Biochemist: The target is a bacterial (2Fe-2S)-binding protein: MRTYTVEVEGFEPFAIDEGAKLALAIERAGIDISHRCGGNARCTTCRVAFLSKEPPMGAKEHDCLEEDGVLGEFRLSCQIRADRDMRVRVLMRASEQGWDPGVELEP

The starting minibinder is: GEGYELSEEDERIAEELHELYRLMQPRKAKEILEEKGISYDKLMDMFAAYILRRNPKVKMPLKELRRRKKRRVRRFFRLLQ

Predicted structure:
Amino acid sequence: MRTYTVEVEGFEPFAIDEGAKLALAIERAGIDISHRCGGNARCTTCRVAFLSKEPPMGAKEHDCLEEDGVLGEFRLSCQIRADRDMRVRVLMRASEQGWDPGVELEP
Amino acid sequence: GEGYELSEEDERIAEELHELYRLMQPRKAKEILEEKGISYDKLMDMFAAYILRRNPKVKMPLKELRRRKKRRVRRFFRLLQ
């Protein structure tokens, strides 16, 4: 099983298994990333900004961001499966926004 | 094509409503719709016009954007059931 390193700006780096959902791994590392729709690309609360080279964008993520007029502004961590080391900034922490993190993320 | 021009007031409202939509805030969005008397059809037109103006990378025709947004917005307000 191959692993990669995720560095969330302002937090300790952590390991992520290849193919694991980025949003879920961030949450399991103790970071309260928002996921109001449950990781279904129906909202944009799981926002991350990449500080390293971005992975490819899948069609579901692309369509969501395009339809919402924010394509190119951030990525949806619930739509990203680990395929490399990643350094990101979490843009919407549930505690800072004052809302419940959302529907439980699935692997 | 045939685009929609939003009044300054409608543009401001569209921006606020669309941000609430992006953040999964359907109760607040519904309150604004009811307060302003905005129909579902008008909301779709407002969102499509707002999105096309906001992001020049969007090459989609207004009619197609409206169709896609309609499905997403219907789902969004279903959360208030």

Structural biologist: All structures and binding changes here are computed predictions, not experimental observations.

Biochemist: What does Lys69→Arg do in the binder's fourth helix?

Structural biologist: Predicted affinity decreases. Lys69 forms a salt bridge with target Asp68 and a hydrogen bond to the backbone of target Glu67. Arginine keeps the charge, but the mutant cannot be placed reliably on the target, so the cause is unclear.

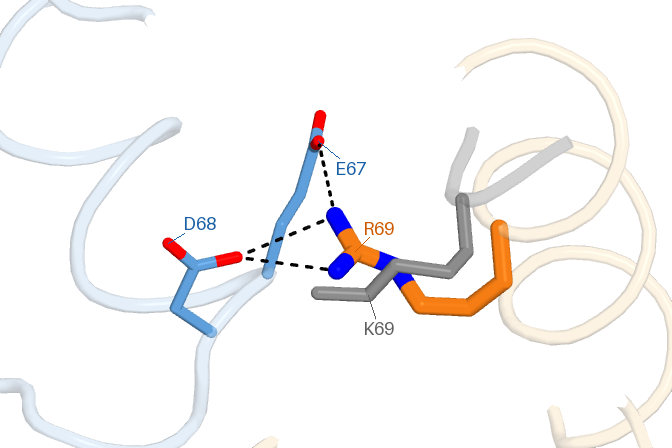
Lys69→Arg beside target Glu67 and Asp68, with the old side chain gray, the new one orange and target residues blue. These views use one predicted model apiece and draw its polar contacts as dashes; the discussion ignores those that don't recur across predictions.

Biochemist: And His18→Trp, in the first helix?

Structural biologist: It is predicted to impair binding. His18 rests against target Asp68. The larger ring may fit poorly there, though its position is uncertain.

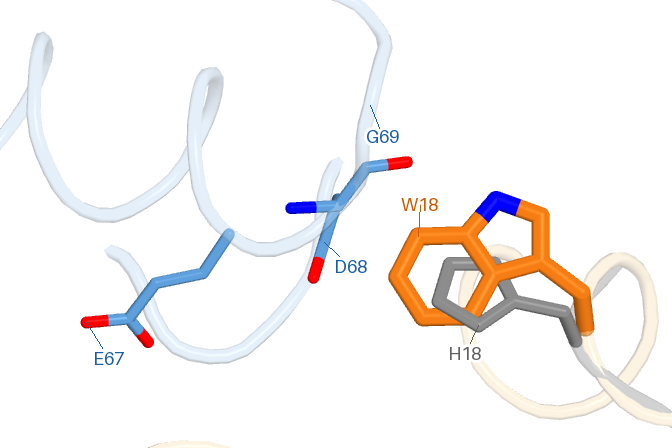
His18→Trp overlaid on the earlier pose, near target Glu67, Asp68 and Gly69.

Biochemist: What about Leu23→Ala in that helix?

Structural biologist: Computed binding is about level, so leucine stays. It contacts target Met92 and Trp99, whereas alanine keeps Trp99 and adds a backbone hydrogen bond to target Arg36. Two interactions with target Asp68 disappear elsewhere, so gains and losses may cancel.

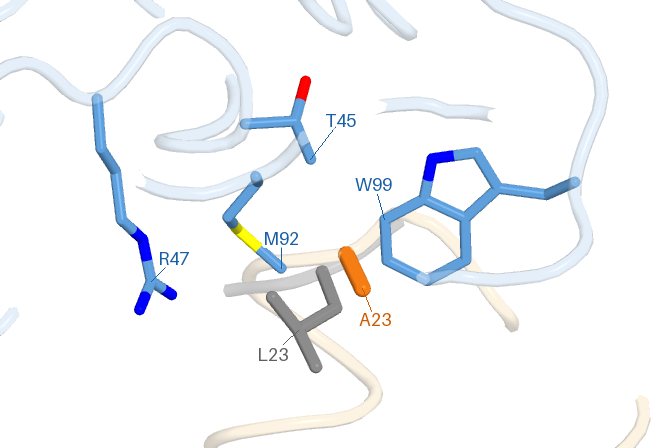
Leu23→Ala with target Thr45, Arg47, Met92 and Trp99.

Biochemist: How does Glu19→Gln fare, a turn earlier?

Structural biologist: Computed binding goes down. Glu19 pairs with target Arg47, and neutral glutamine cannot form that salt bridge. This may explain the drop, but there is no dependable model of the complex.

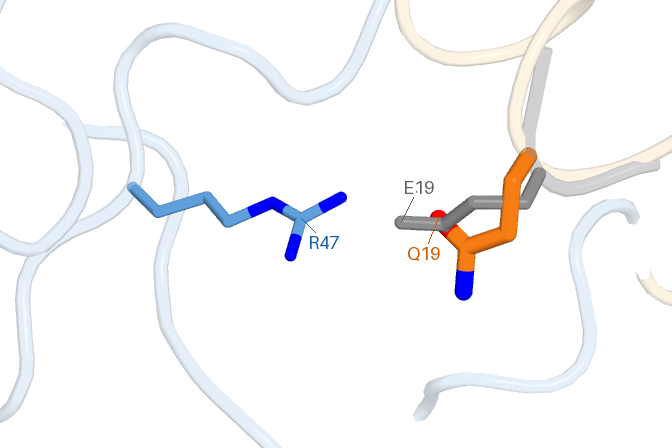
Glu19→Gln beside target Arg47.

Biochemist: And Asn55→Gly, in the loop after the third helix?

Structural biologist: Predicted affinity decreases. Asn55 lies against target Gly69 and hydrogen-bonds to its backbone. Glycine removes the side chain and may loosen the loop, although how this mutant sits is unresolved.

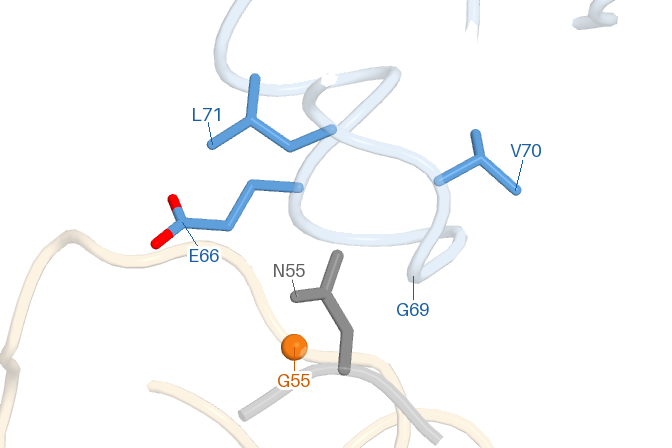
Asn55→Gly overlaid on the earlier pose, near target Gly69, Val70 and Leu71.

Biochemist: What happens with Arg22→Met in the first helix?

Structural biologist: Predicted affinity increases greatly, making this the current lead. Arg22 hydrogen-bonds to target Thr44 and Asp68, but holds its positive charge near target Arg47. Methionine nestles against target Thr44, Asp68 and Val70, while its backbone bonds to Arg47. Replacing repulsion with flexible, nonpolar packing probably helps. Binder Tyr21 also gains a hydrogen bond to target Asp68, as nearby packing shifts.

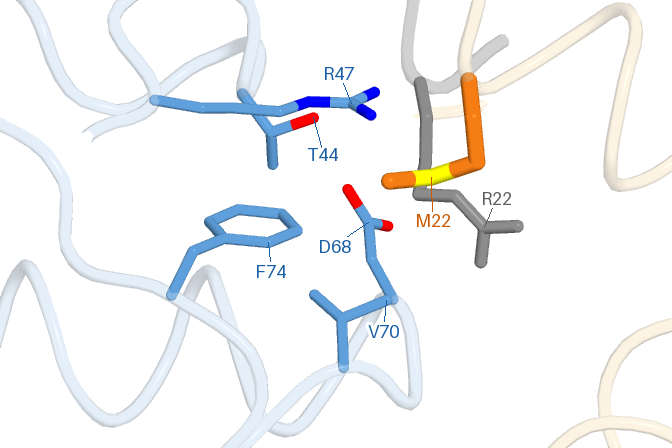
Arg22→Met among target Thr44, Arg47, Asp68, Val70 and Phe74.

Biochemist: On that background, what about Leu23→Arg/Lys69→Arg?

Structural biologist: The pair is predicted to improve binding, and both mutations are carried forward. Arg23 only grazes target Trp99, where leucine's contact was by now already faint. Arg69 keeps the salt bridge to target Asp68 and adds a hydrogen bond to the backbone of target Glu67. Neither can take sole credit, especially as Lys69→Arg alone lowers the starting design's predicted affinity.

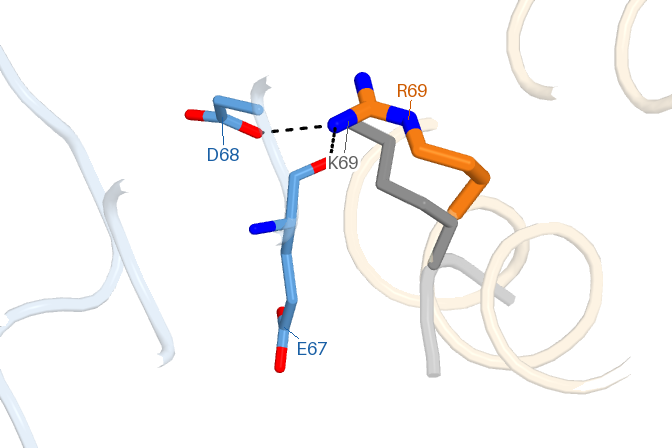
Lys69→Arg beside target Glu67 and Asp68.

Biochemist: What does His18→Lys do?

Structural biologist: Computed binding goes down sharply. Both residues hydrogen-bond to the backbone of target Asp68, but in the mutant, binder Ile51 and Arg54 lose target Gly69, and Arg54 also loses target Glu73. The harm may therefore be indirect, through the third helix.

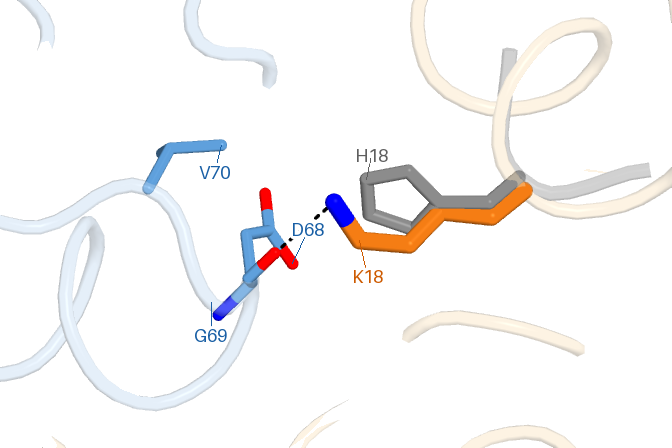
His18→Lys near target Asp68, Gly69 and Val70.

Biochemist: And Arg54→Asn/Asn55→Ile, where that helix ends?

Structural biologist: Predicted affinity decreases steeply. In the current lead, Arg54 forms a salt bridge with target Glu73, both residues bond to the backbone of target Gly69, and Asn55 also bonds to that of target Leu71. Disrupting this polar network is a plausible cause, but the mutant's placement is uncertain and the two effects cannot be separated.

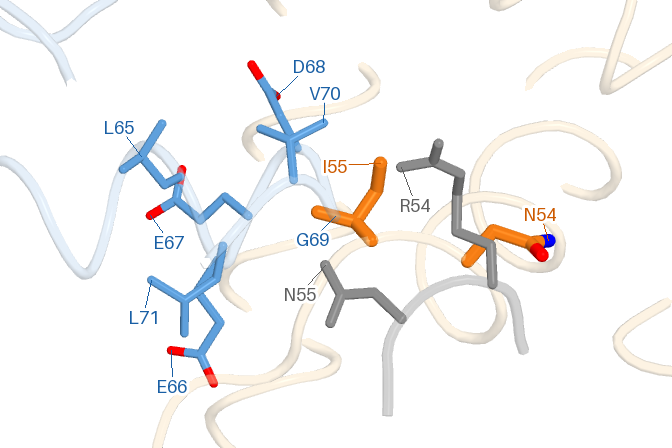
Arg54→Asn/Asn55→Ile overlaid on the earlier pose, along target Leu65 through Leu71.

Biochemist: How about Arg72→His in the fourth helix?

Structural biologist: It is predicted to impair binding severely. Arg72 forms salt bridges with target Glu67 and Asp68. Histidine still bonds to the backbone of target Arg42 and hydrogen-bonds to Glu67, but both bridges vanish. A short, mostly neutral ring seems a poor partner for two acids.

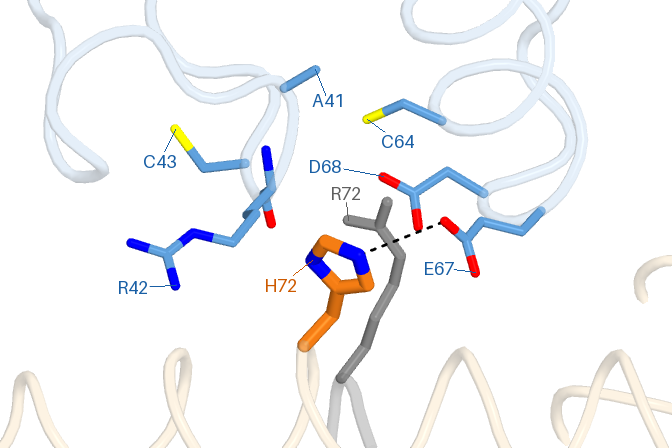
Arg72→His with target Arg42, Glu67 and Asp68.

Biochemist: What comes of Met22→Ile?

Structural biologist: Computed binding goes far down. Isoleucine retains target Val70 and the backbone bond to target Arg47, but loses the packing against target Thr44 and Asp68, and contacts rearrange elsewhere. Hydrophobicity alone appears insufficient, and methionine's longer, unbranched shape probably matters.

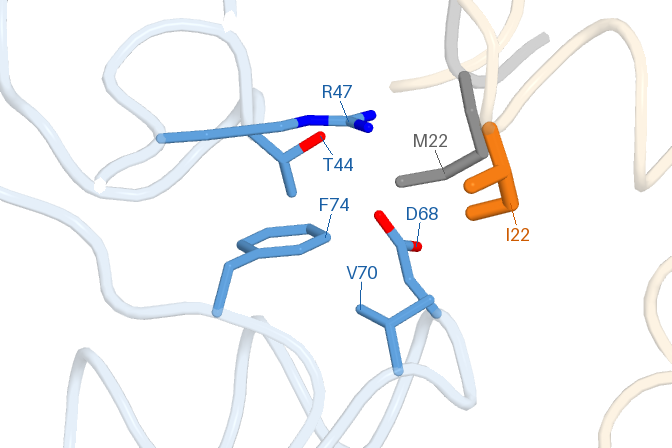
Met22→Ile among target Thr44, Arg47, Asp68 and Val70.

Biochemist: And Asn55→His?

Structural biologist: There is a large decrease in predicted affinity. Histidine touches target Gly69 and Leu71, but of asparagine's two hydrogen bonds to their backbones, only the one to Leu71 survives. Binder Lys57 also loses its contact there. The small amide likely has the better geometry for spanning this loop.

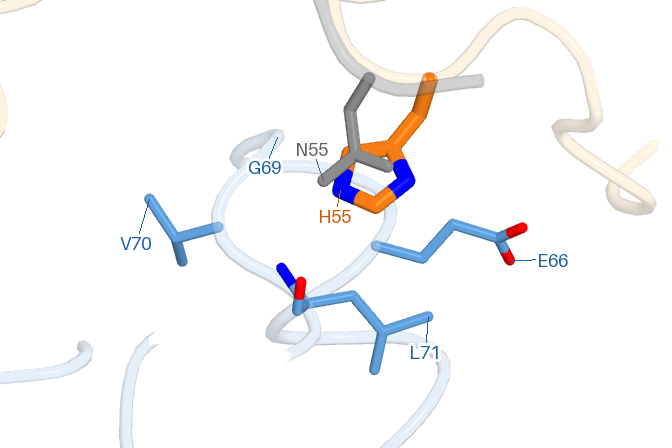
Asn55→His near target Gly69 and Leu71, with the old binder overlaid on the new pose.

Biochemist: What about Leu79→Arg, late in the fourth helix?

Structural biologist: Computed binding goes up, and this mutant becomes the current lead. Leu79 has no consistent target contact. Arg79 sits near the similarly charged target Arg36, and binder Lys59 loses a backbone hydrogen bond to target Glu66, so the contacts do not explain the gain.

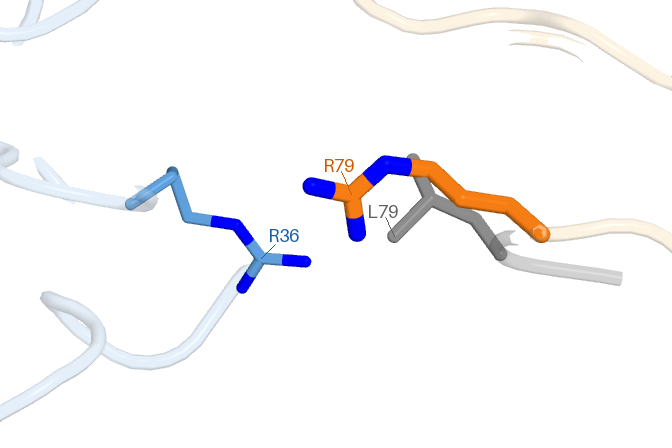
Leu79→Arg beside target Arg36.

Biochemist: And Arg75→Gln, a turn earlier?

Structural biologist: That is predicted to impair binding. Arg75 lies against target Arg42 despite their like charges, while glutamine scarcely reaches it. The longer side chain's packing may outweigh the repulsion.

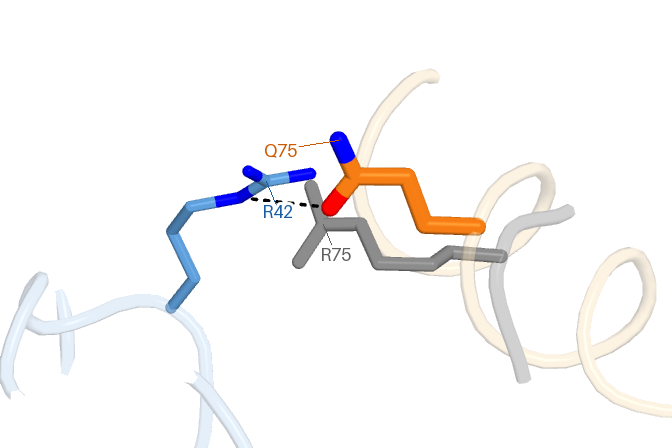
Arg75→Gln beside target Arg42.

Biochemist: What does Ile32→Leu do in the second helix?

Structural biologist: Predicted affinity is essentially unchanged, and isoleucine stays. Neither residue makes lasting contact with the target, which fits a neutral result for such a conservative swap.

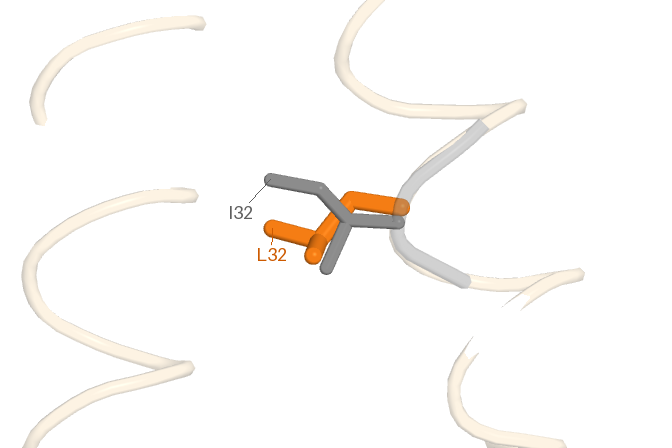
Ile32→Leu, with no target residue close enough to draw.

Biochemist: How does His18→Trp fare in the current lead?

Structural biologist: Computed binding goes down markedly. Tryptophan leans on target Val70 but gives up histidine's hydrogen bond to the backbone of target Asp68. The new packing apparently cannot compensate, even with binder Lys59 bonding to target Glu66 again.

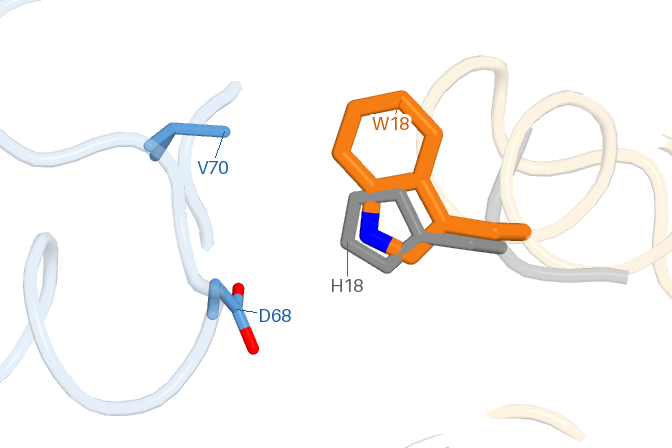
His18→Trp near target Asp68 and Val70.

Biochemist: And Arg12→Glu/His18→Trp, both in the first helix?

Structural biologist: Together they are predicted to impair binding greatly. Position 12 has no stable target contact either way. Trp18 trades the hydrogen bond for packing against target Asp68, and binder Met22 loses target Thr44 and Asp68, though binder Lys59 and Met60 gain backbone bonds to target Glu66. Tryptophan is the likelier cause, given its effect alone.

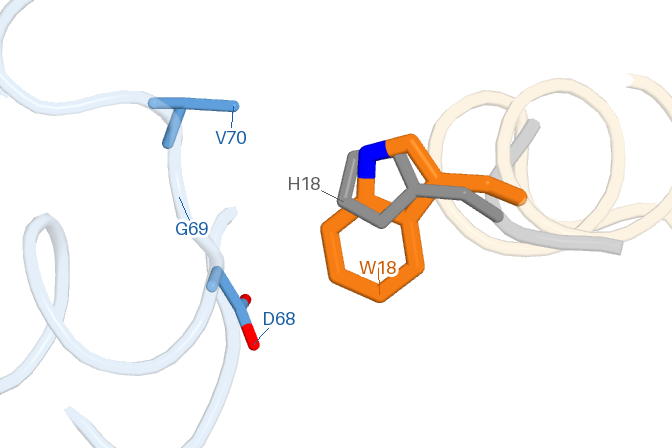
His18→Trp near target Asp68, Gly69 and Val70.

Biochemist: Which design is best overall?

Structural biologist: The one carrying Arg22→Met/Leu23→Arg/Lys69→Arg/Leu79→Arg, with a confidently modelled interface and predicted binding far above the start: GEGYELSEEDERIAEELHELYMRMQPRKAKEILEEKGISYDKLMDMFAAYILRRNPKVKMPLKELRRRRKRRVRRFFRRLQ

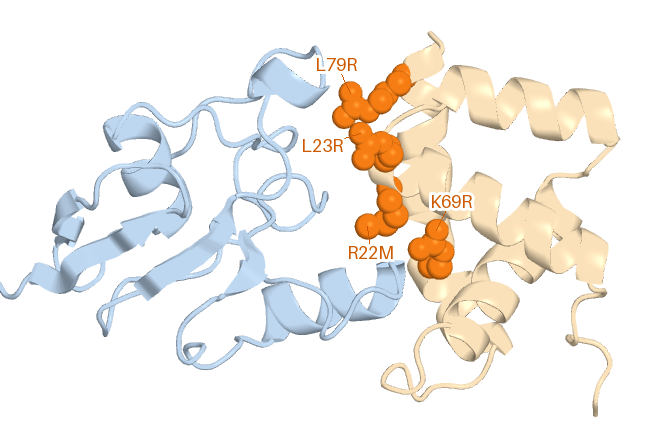
The final complex, with the target pale blue, the binder pale orange and the mutated side chains as orange spheres.

Biochemist: So what does this target want from a binder?

Structural biologist: The predictions favor surrounding the target's acidic stretch, Glu66 to Asp68, with long positive side chains, here binder Arg68, Arg69 and Arg72, supported by hydrogen bonds from binder His18 and Tyr21. Binder position 22, near target Arg47, does best with flexible, uncharged methionine. The target loop from Gly69 to Glu73 suits the polar pair of binder Arg54 and Asn55. Arginine is also preferred at binder positions 75 and 79, though the latter is unexplained.

They disfavor tryptophan or lysine at binder position 18, arginine or isoleucine at 22, glycine or histidine at 55, histidine at 72 and glutamine at 19 or 75. Reach and shape appear to count alongside charge.